Editing a minibinder against an Alcaligenaceae acyl-CoA dehydrogenase/oxidase domain protein

The starting design is a helical minibinder of 63 residues that lays its first helix across a largely helical face of its target, an acyl-CoA dehydrogenase/oxidase C-terminal domain-containing protein from Alcaligenaceae. All structures and outcomes here are computed predictions, plausible but untested by experiment.

Target sequence: MHSEIGTLLSSTFGRLLEQQHPAAYARRALAADHDAQRALWKELADGGWLEAGSEAFQAEYGPGIQLMGEWAGRALLTLPYGASAFLANALLERAPALSDVVLDLAAHPASIRCDRNGDEQGWIDAYGPTAQYLRLSRQDQHWLLARYDPATLEAVQGLDPTVALARLHGPAVAQAELPAAQVLPVLQNHLVFLLAQLTGTAGASLDLAIAYAKEREQFGRPIGQFQAIKHALVDAWTGLDNSRYAVEALLAARAAPDPGLAALASRLAASASRRAVKLVIQVHGGIGFSWEHDAQLYLKRAYRLAIEAERLATLMQD

Starting binder sequence: MTEMELFLKALDIALTAIYEKDIPDIEIIVDYEKAADDVKEAYDLLKENGVDPKKLVKFLKGE

Predicted starting complex, target first:
Amino acid sequence: MHSEIGTLLSSTFGRLLEQQHPAAYARRALAADHDAQRALWKELADGGWLEAGSEAFQAEYGPGIQLMGEWAGRALLTLPYGASAFLANALLERAPALSDVVLDLAAHPASIRCDRNGDEQGWIDAYGPTAQYLRLSRQDQHWLLARYDPATLEAVQGLDPTVALARLHGPAVAQAELPAAQVLPVLQNHLVFLLAQLTGTAGASLDLAIAYAKEREQFGRPIGQFQAIKHALVDAWTGLDNSRYAVEALLAARAAPDPGLAALASRLAASASRRAVKLVIQVHGGIGFSWEHDAQLYLKRAYRLAIEAERLATLMQD
Amino acid sequence: MTEMELFLKALDIALTAIYEKDIPDIEIIVDYEKAADDVKEAYDLLKENGVDPKKLVKFLKGE
Repeated sequence: MHSEIGTLLSSTFGRLLEQQHPAAYARRALAADHDAQRALWKELADGGWLEAGSEAFQAEYGPGIQLMGEWAGRALLTLPYGASAFLANALLERAPALSDVVLDLAAHPASIRCDRNGDEQGWIDAYGPTAQYLRLSRQDQHWLLARYDPATLEAVQGLDPTVALARLHGPAVAQAELPAAQVLPVLQNHLVFLLAQLTGTAGASLDLAIAYAKEREQFGRPIGQFQAIKHALVDAWTGLDNSRYAVEALLAARAAPDPGLAALASRLAASASRRAVKLVIQVHGGIGFSWEHDAQLYLKRAYRLAIEAERLATLMQD
Repeated sequence: MTEMELFLKALDIALTAIYEKDIPDIEIIVDYEKAADDVKEAYDLLKENGVDPKKLVKFLKGE
């Protein structure tokens, strides 16, 4: 259950994104001037949005994480807001000594890779030289948070055309160990945001299919009036809504991390979201694959978010 | 199974394998000889059913 104040706060966040980061922006985000991205980041920082993952913020405004994640997903947000607000800043709150590792978030948006000790691959979303690049890795008996020098990142051409990708390279320039008791609650809250971002992305994609079905005519009527298409769209929305209840349950369990529920919510949201974005391509037919059509952007983002969420849920388990 | 349904099945296999195996380099993914076995399975599924695997390559490259 979301409070009236939490709902109002989340709608304010959504209005900011609709005005400053409409979904169409994501198509050109890699070509965008870094100054424009810095300006939006400054607005997020000045508005207090980087503190949204703190206990104080959530106690005062209720747990609006899920609603905010939905808005970020609908916008195809190309900034590392979730990682900065719900990982980096939330870890700093619990372990202030991390100020030796984590740079000021208002000045340095944080991109974070979460993985296991022994993983060789180290791809991470790249946000230019002023961002900070962190790796949060599970060790045998603790977690390690490490910061890397942006100058050593190796560019990699990835599948999501809206976000630059790089591989972490070279030694960490700062690091600290964290006990699981400090990390797991933060990971679960971040997972809620990530899953809501996923369901928001899939929901916005379904909106494209609904609009197309109302406009496109065959046999003298909009294709949305044919029973097979109508039923498929309703089924996809219903499946997505059911997955949102699982994410809401995970949010409600934030006081005590629940890896089993995290895995279940991740599987349900991933399955419903993948089904939804594939249906959107089917409804659009051949034009759904064109570079200029947003349906493919939503599909690529949803697959990335789904697998990232499932990986995060797996990292929470012993 | 329609051509679209088959394509989306192959796409699901490829994208899942790429992210599960942490292989983000598109030059490796789109080259059949360099691709991981699971990604090869996606290409093979299309070819065995008369669908041009280049359609999947173009989608992955954003073309």

Along the binder's first helix, Met4, Phe7, Leu8 and Leu11 cover a patch around target Ile281, Phe289 and Leu299, while Asp12 forms a salt bridge with target Lys278 and a hydrogen bond to Tyr303. Binder Leu15, Ile18 and Tyr19 extend the interface toward target Leu159 and Ile307. In the following loop, Asp22 pairs with target Arg113 and Arg311, and Pro24 rests against target Trp123 and Leu165. Ile26 in the second helix and Phe59 and Leu60 in the fourth also reach the target. Throughout, residues numbered above 100 are the target's and the rest are the binder's.

1. Compared with the starting design, the p.Leu60Phe variant ranks higher for predicted binding. Position 60, in the fourth helix, lies against target Leu159 with either side chain, and the broader aromatic ring may cover that leucine more fully. Elsewhere, binder Asp22 now hydrogen-bonds to target Trp123 through backbone. This variant becomes the working design.

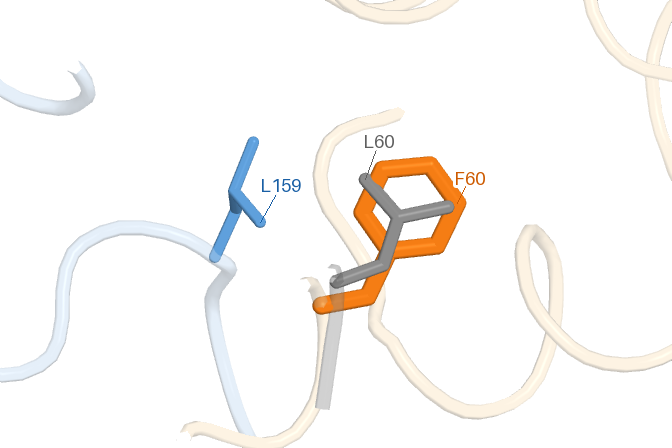
The p.Leu60Phe edit beside target Leu159, with the old side chain in gray, the new one in orange and the target residue in blue. Dashes in these pictures mark polar contacts in a single prediction; the text goes by what most predictions agree on, which may be fewer bonds.

2. The predicted outcome of p.Leu8His is a loss of binding relative to the working design. Leu8, in the first helix, sits against target Lys278 and Ile281. Histidine stays with Lys278 and hydrogen-bonds to its backbone but gives up Ile281, and binder Phe7 shifts from target Phe289 to Ile281 and Ile287. The new bond apparently cannot repay the disturbed nonpolar packing, and Leu8 stays.

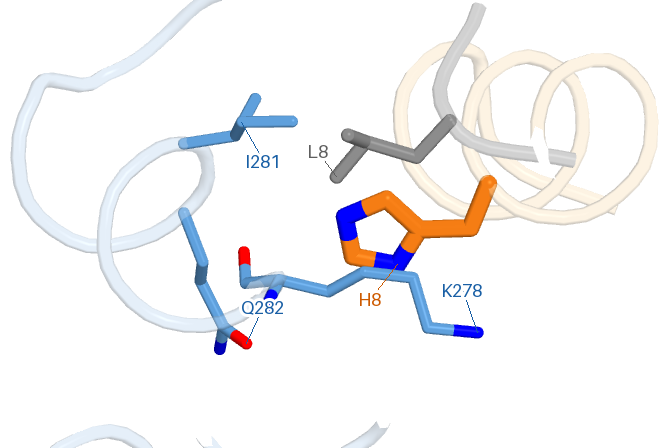
The p.Leu8His edit with target Lys278, Ile281 and Gln282.

3. Next is the binder carrying p.Glu20Tyr, which is predicted to roughly match the working design in binding. Glu20, late in the first helix, only grazes target Ile307, and tyrosine does no more than brush Ile307 and Arg311. The position seems too peripheral for a ring to bury much surface. The edit is not kept.

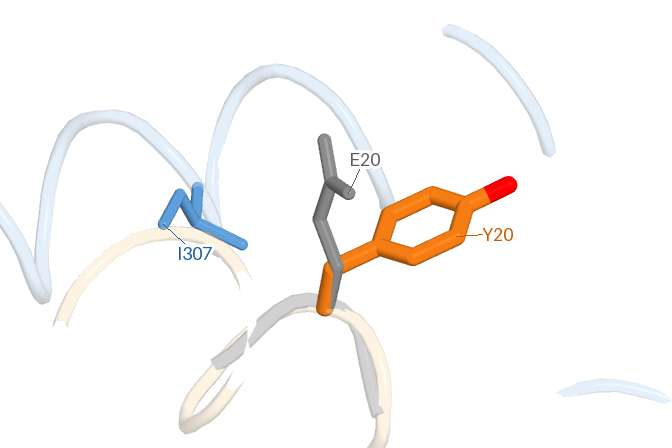
The p.Glu20Tyr edit near target Ile307.

4. The design with p.Leu15Ile and p.Ile28Tyr is modelled as a better binder than the working design. At position 15, in the first helix, leucine and isoleucine both meet target Leu159 and Tyr303. At position 28, in the second helix, neither residue makes lasting contact with the target. Binder Tyr19 and Asp22 lose their packing against Tyr303 and Trp123, respectively. These contacts do not explain the gain, and this design alone cannot assign it to either edit. Both are carried forward.

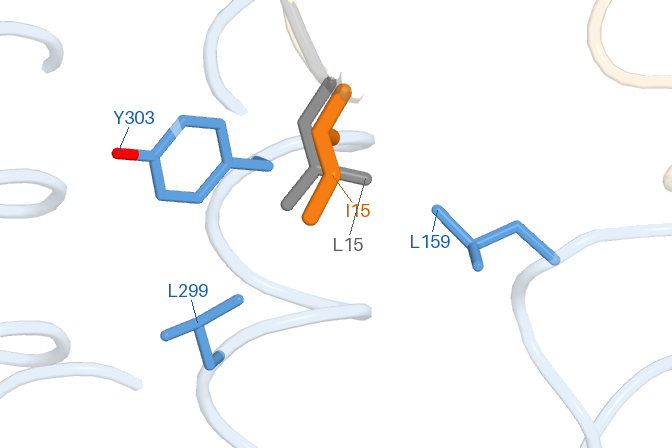
The p.Leu15Ile edit among target Leu159, Leu299 and Tyr303.

5. On this new background p.Glu20Tyr is worth another look, and it leaves predicted binding about where it was. Glutamate skims target Ile307 and Arg311, whereas tyrosine now settles against Ile307 and hydrogen-bonds to Glu310. Added contacts at the rim may be worth little because water competes for them. The working design keeps Glu20.

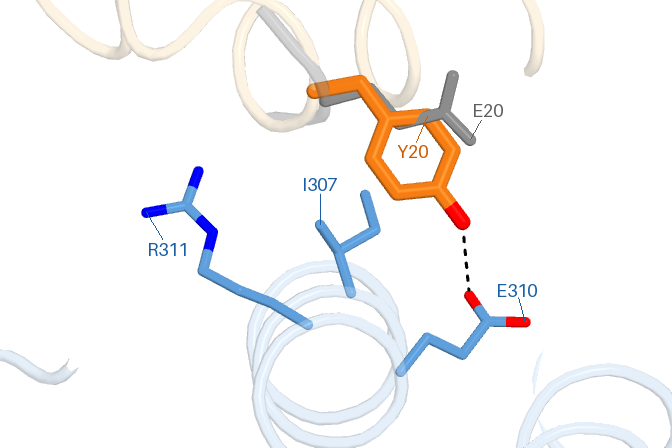
The p.Glu20Tyr edit with target Ile307, Glu310 and Arg311.

6. The binder is modified by p.Pro24Ser, and its predicted affinity falls. In the loop, Pro24 nestles against target Trp123 and Leu165 and shares a main-chain hydrogen bond with Leu159. Serine makes only glancing contacts and lacks that bond, and binder Ile18 also comes away from Leu159. Proline probably supplies both a nonpolar surface and the rigidity that positions the loop, and it is retained.

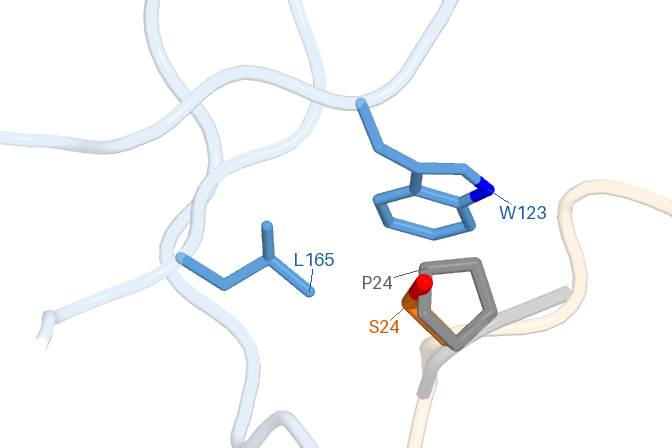
The p.Pro24Ser edit beside target Trp123 and Leu165.

7. Set against the working design, the variant with p.Ile15Leu and p.Glu20Tyr ranks lower for predicted binding. The restored leucine holds target Tyr303 but here misses Leu159, while Tyr20 stays at the fringe of Ile307 and Arg311. Since p.Glu20Tyr alone is neutral on this background, the loss most likely comes from position 15, where the branching of isoleucine may fit better. Neither edit is adopted.

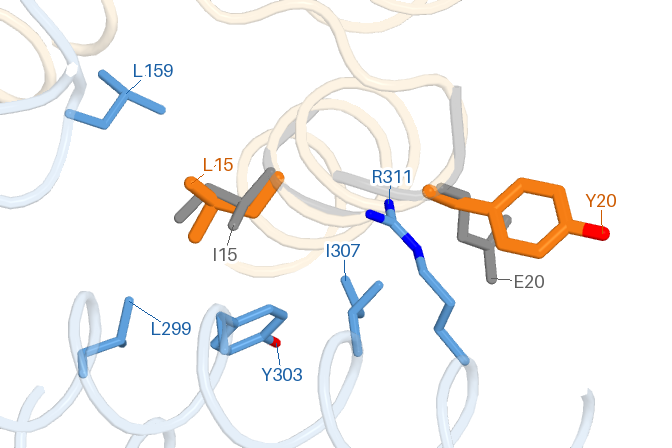
The p.Ile15Leu and p.Glu20Tyr edits with target Leu159, Leu299, Tyr303, Ile307 and Arg311.

8. The result of p.Tyr19Gln is a large loss of predicted binding. From the first helix, Tyr19 spans target Leu159, Arg304 and Ile307 and has a backbone hydrogen bond to Arg311. Glutamine keeps only Ile307, and packing is also lost between binder Asp12 and target Tyr303 and between binder Ile18 and target Leu159. A smaller, polar amide seems unable to fill this site. Tyr19 stays.

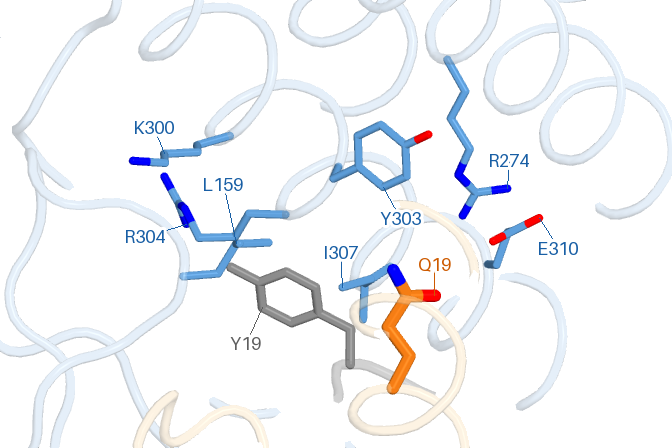
The p.Tyr19Gln edit among target residues including Leu159, Tyr303, Arg304 and Ile307.

9. The binder carrying p.Tyr19Arg is predicted to bind far less well than the working design. Arginine likewise retains only target Ile307, with the same losses at binder Asp12 and Ile18. Length is evidently no substitute for the ring. A positive charge near target Lys300 and Arg304 may add a penalty, although the result with neutral glutamine points to lost packing as the shared cause. The edit is dropped.

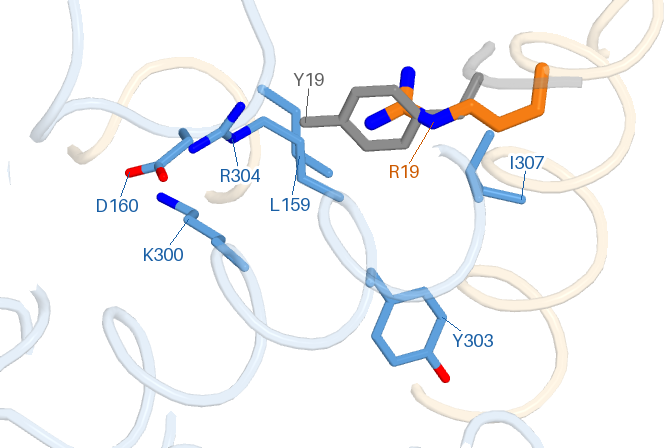
The p.Tyr19Arg edit among target residues including Leu159, Lys300, Arg304 and Ile307.

10. For this target, the p.Phe7Arg variant is computed to be about as good a binder as the working design. Arginine leans on target Phe289 from the first helix as phenylalanine does, so the contact does not appear to need an aromatic partner. Binder Leu11 trades Leu299 for Phe289, and Phe60 picks up Lys300. With no net gain, the working design is unchanged.

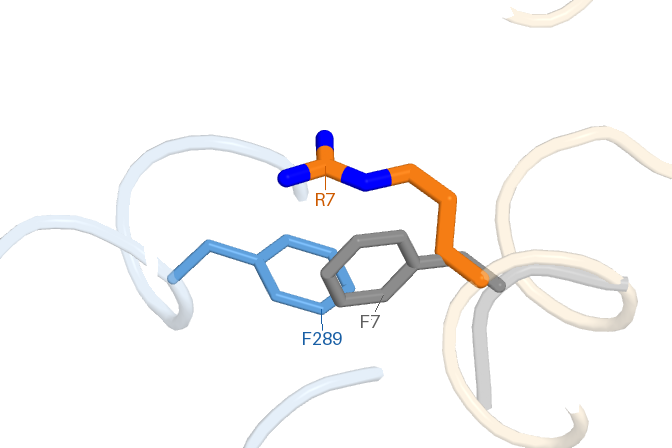
The p.Phe7Arg edit beside target Phe289.

11. The p.Phe59Gln edit deserves attention because it severely impairs predicted binding. Phe59, in the fourth helix, sits among target Phe289, Gln296, Leu299 and Lys300, with a backbone hydrogen bond to Lys300. Glutamine keeps only a faint contact with Phe289, and binder Met4 loses its hold on that residue. The polar side chain probably leaves a largely hydrophobic pocket unfilled. Phe59 is kept.

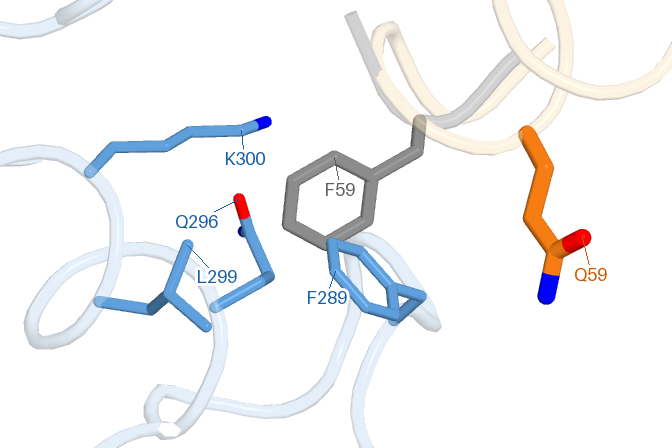
The p.Phe59Gln edit with target Phe289, Gln296, Leu299 and Lys300.

12. With p.Phe7Leu, the binder's expected affinity rises. Leucine preserves the contact with target Phe289, and binder Leu11 now reaches Phe289 too, although Tyr19 loses Leu159. Arginine at position 7 also brings Leu11 to Phe289, but at the cost of Leu299, whereas here Leu11 holds both. A compact aliphatic neighbour may therefore let this stretch of helix seat more closely. This becomes the working design.

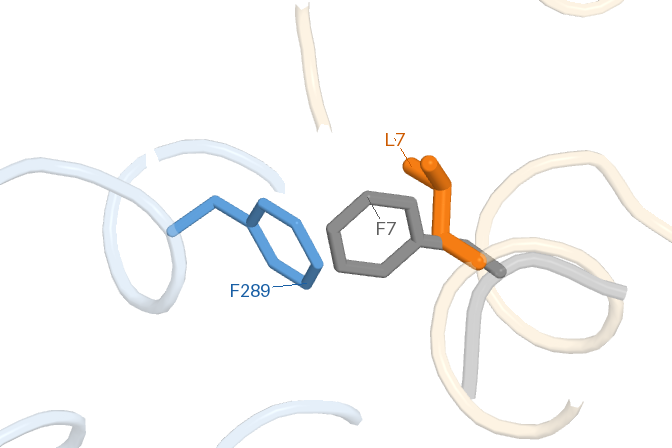
The p.Phe7Leu edit beside target Phe289.

13. Benchmarked against the working design, the p.Leu8Ile variant ranks about equally for predicted binding. Both isomers contact target Lys278, Ile281 and Gln282, and shifts elsewhere seem to cancel, as when binder Tyr19 regains Leu159 while Ile15 loses it. Taken with the histidine result, this suggests that aliphatic character matters more here than branching. Leu8 remains.

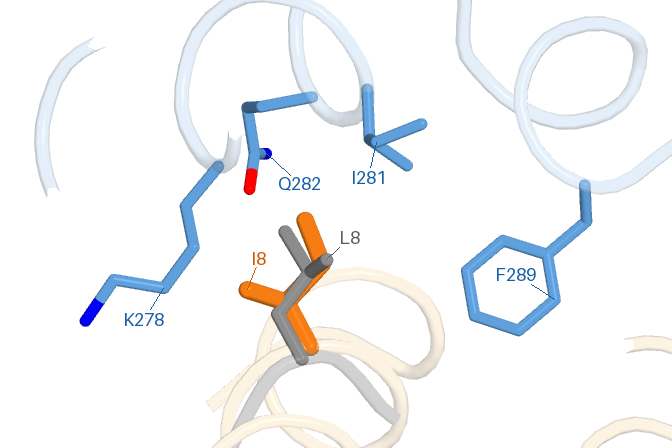
The p.Leu8Ile edit with target Lys278, Ile281, Gln282 and Phe289.

14. The modelled outcome of p.Tyr19Leu is a loss of binding. Tyr19 in the working design lies against target Arg304 and Ile307. Leucine reaches Leu159, Tyr303 and Ile307 and makes a backbone hydrogen bond to Arg311, but like glutamine and arginine it misses Arg304. Its hydrophobicity may explain the milder setback, while a flat ring seems better suited to lying along the target's arginine. Tyr19 is retained.

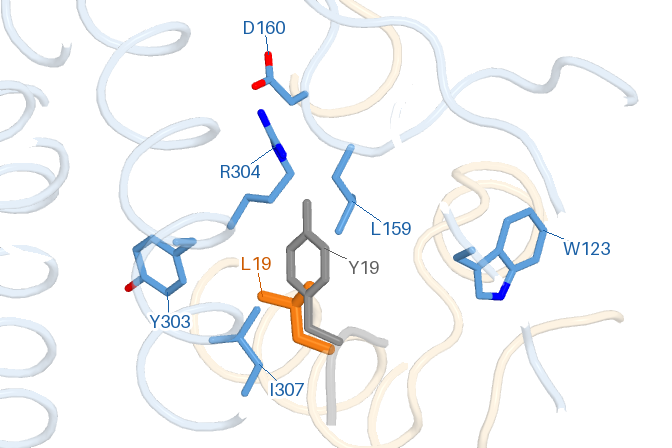
The p.Tyr19Leu edit among target residues including Leu159, Tyr303, Arg304 and Ile307.

15. The binder carrying p.Phe59Gly falls far short of the working design in predicted binding. Without a side chain, position 59 loses target Phe289, Gln296, Leu299 and Lys300 and merely grazes Trp291. The first helix is affected too, with binder Asp12 losing its salt bridge to Lys278 and its hydrogen bond to Tyr303. Together with the glutamine result, this suggests that the ring anchors the binder, and Phe59 stays.

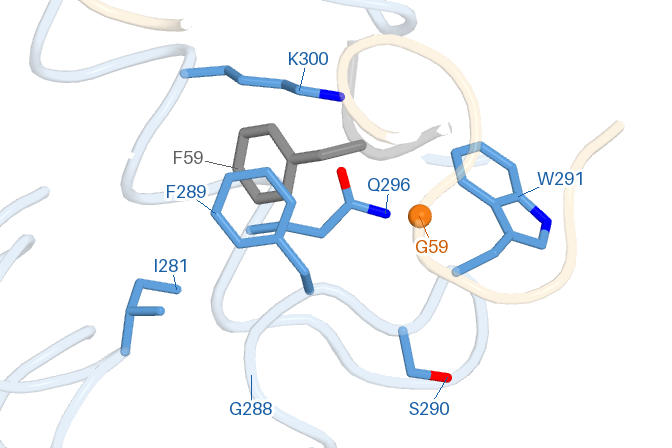
The p.Phe59Gly edit among target residues including Phe289, Trp291, Gln296 and Lys300.

16. The p.Ile26Gly variant is expected to be a worse binder than the working design. Ile26, at the start of the second helix, rests against target Gln157 and shares a main-chain hydrogen bond with it. Glycine could in principle make the same bond, yet it has no stable contact with the target, so the side chain probably helps hold the backbone in place. The edit is set aside.

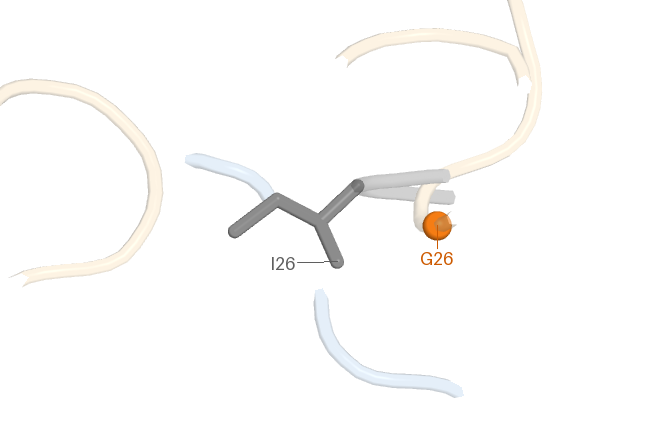
The p.Ile26Gly edit, with the old binder laid onto the new pose and no target residue near enough to draw.

17. The p.Phe60Met edit is worth noting because it weakens predicted binding. Methionine still meets target Leu159, and binder Tyr19 even regains that residue, so the contacts do not account for the loss. Since phenylalanine fares better than both leucine and methionine here, a broad, rigid ring is the likely preference. Phe60 is kept.

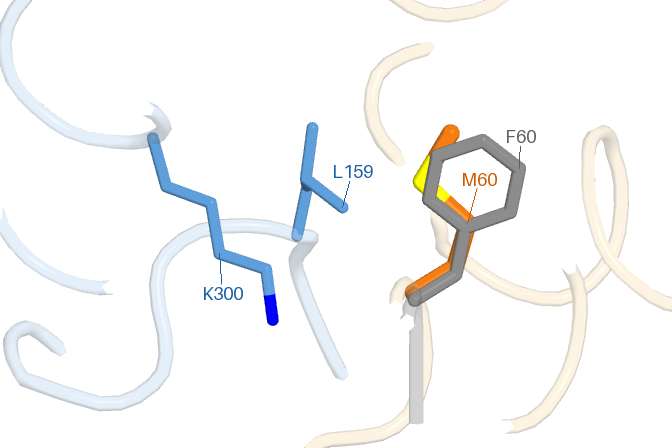
The p.Phe60Met edit with target Leu159 and Lys300.

The best design overall is design 12, which carries p.Phe7Leu, p.Leu15Ile, p.Ile28Tyr and p.Leu60Phe. It is predicted to bind far better than the starting design, and its interface is modelled with confidence.

Final binder sequence: MTEMELLLKALDIAITAIYEKDIPDIEYIVDYEKAADDVKEAYDLLKENGVDPKKLVKFFKGE

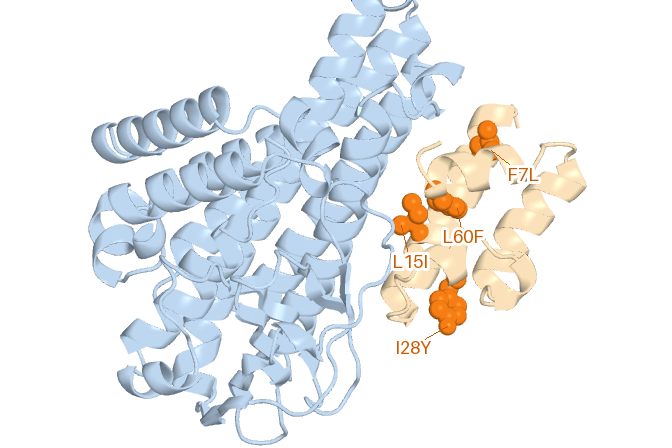
The whole final complex, with the target in pale blue, the binder in pale orange and the side chains that differ from the start as orange spheres.

For this target, the predictions favor a binder built on aromatic anchors: Phe59 in the pocket formed by target Phe289, Gln296, Leu299 and Lys300, and Tyr19 against target Arg304 and Ile307. Along the first helix they favor aliphatic side chains, with leucine at 7, leucine or isoleucine at 8 and probably isoleucine at 15. Phenylalanine is preferred at 60, against target Leu159, while Pro24 and Ile26 appear to secure the loop and the start of the second helix. Binder Met4 and Leu11 add nonpolar packing, and Asp12 and Asp22 complement target Lys278, Arg113 and Arg311, although none of these binder positions is varied. Tyr28 is never tested alone, and tyrosine at 20 brings no clear benefit.

Above all, the predictions argue against replacing either anchor with a flexible polar residue, or removing the side chain at 59. They also disfavor histidine at 8, leucine at 19, serine at 24, glycine at 26 and methionine at 60. On this surface, well-fitted nonpolar packing appears to count for more than an extra hydrogen bond.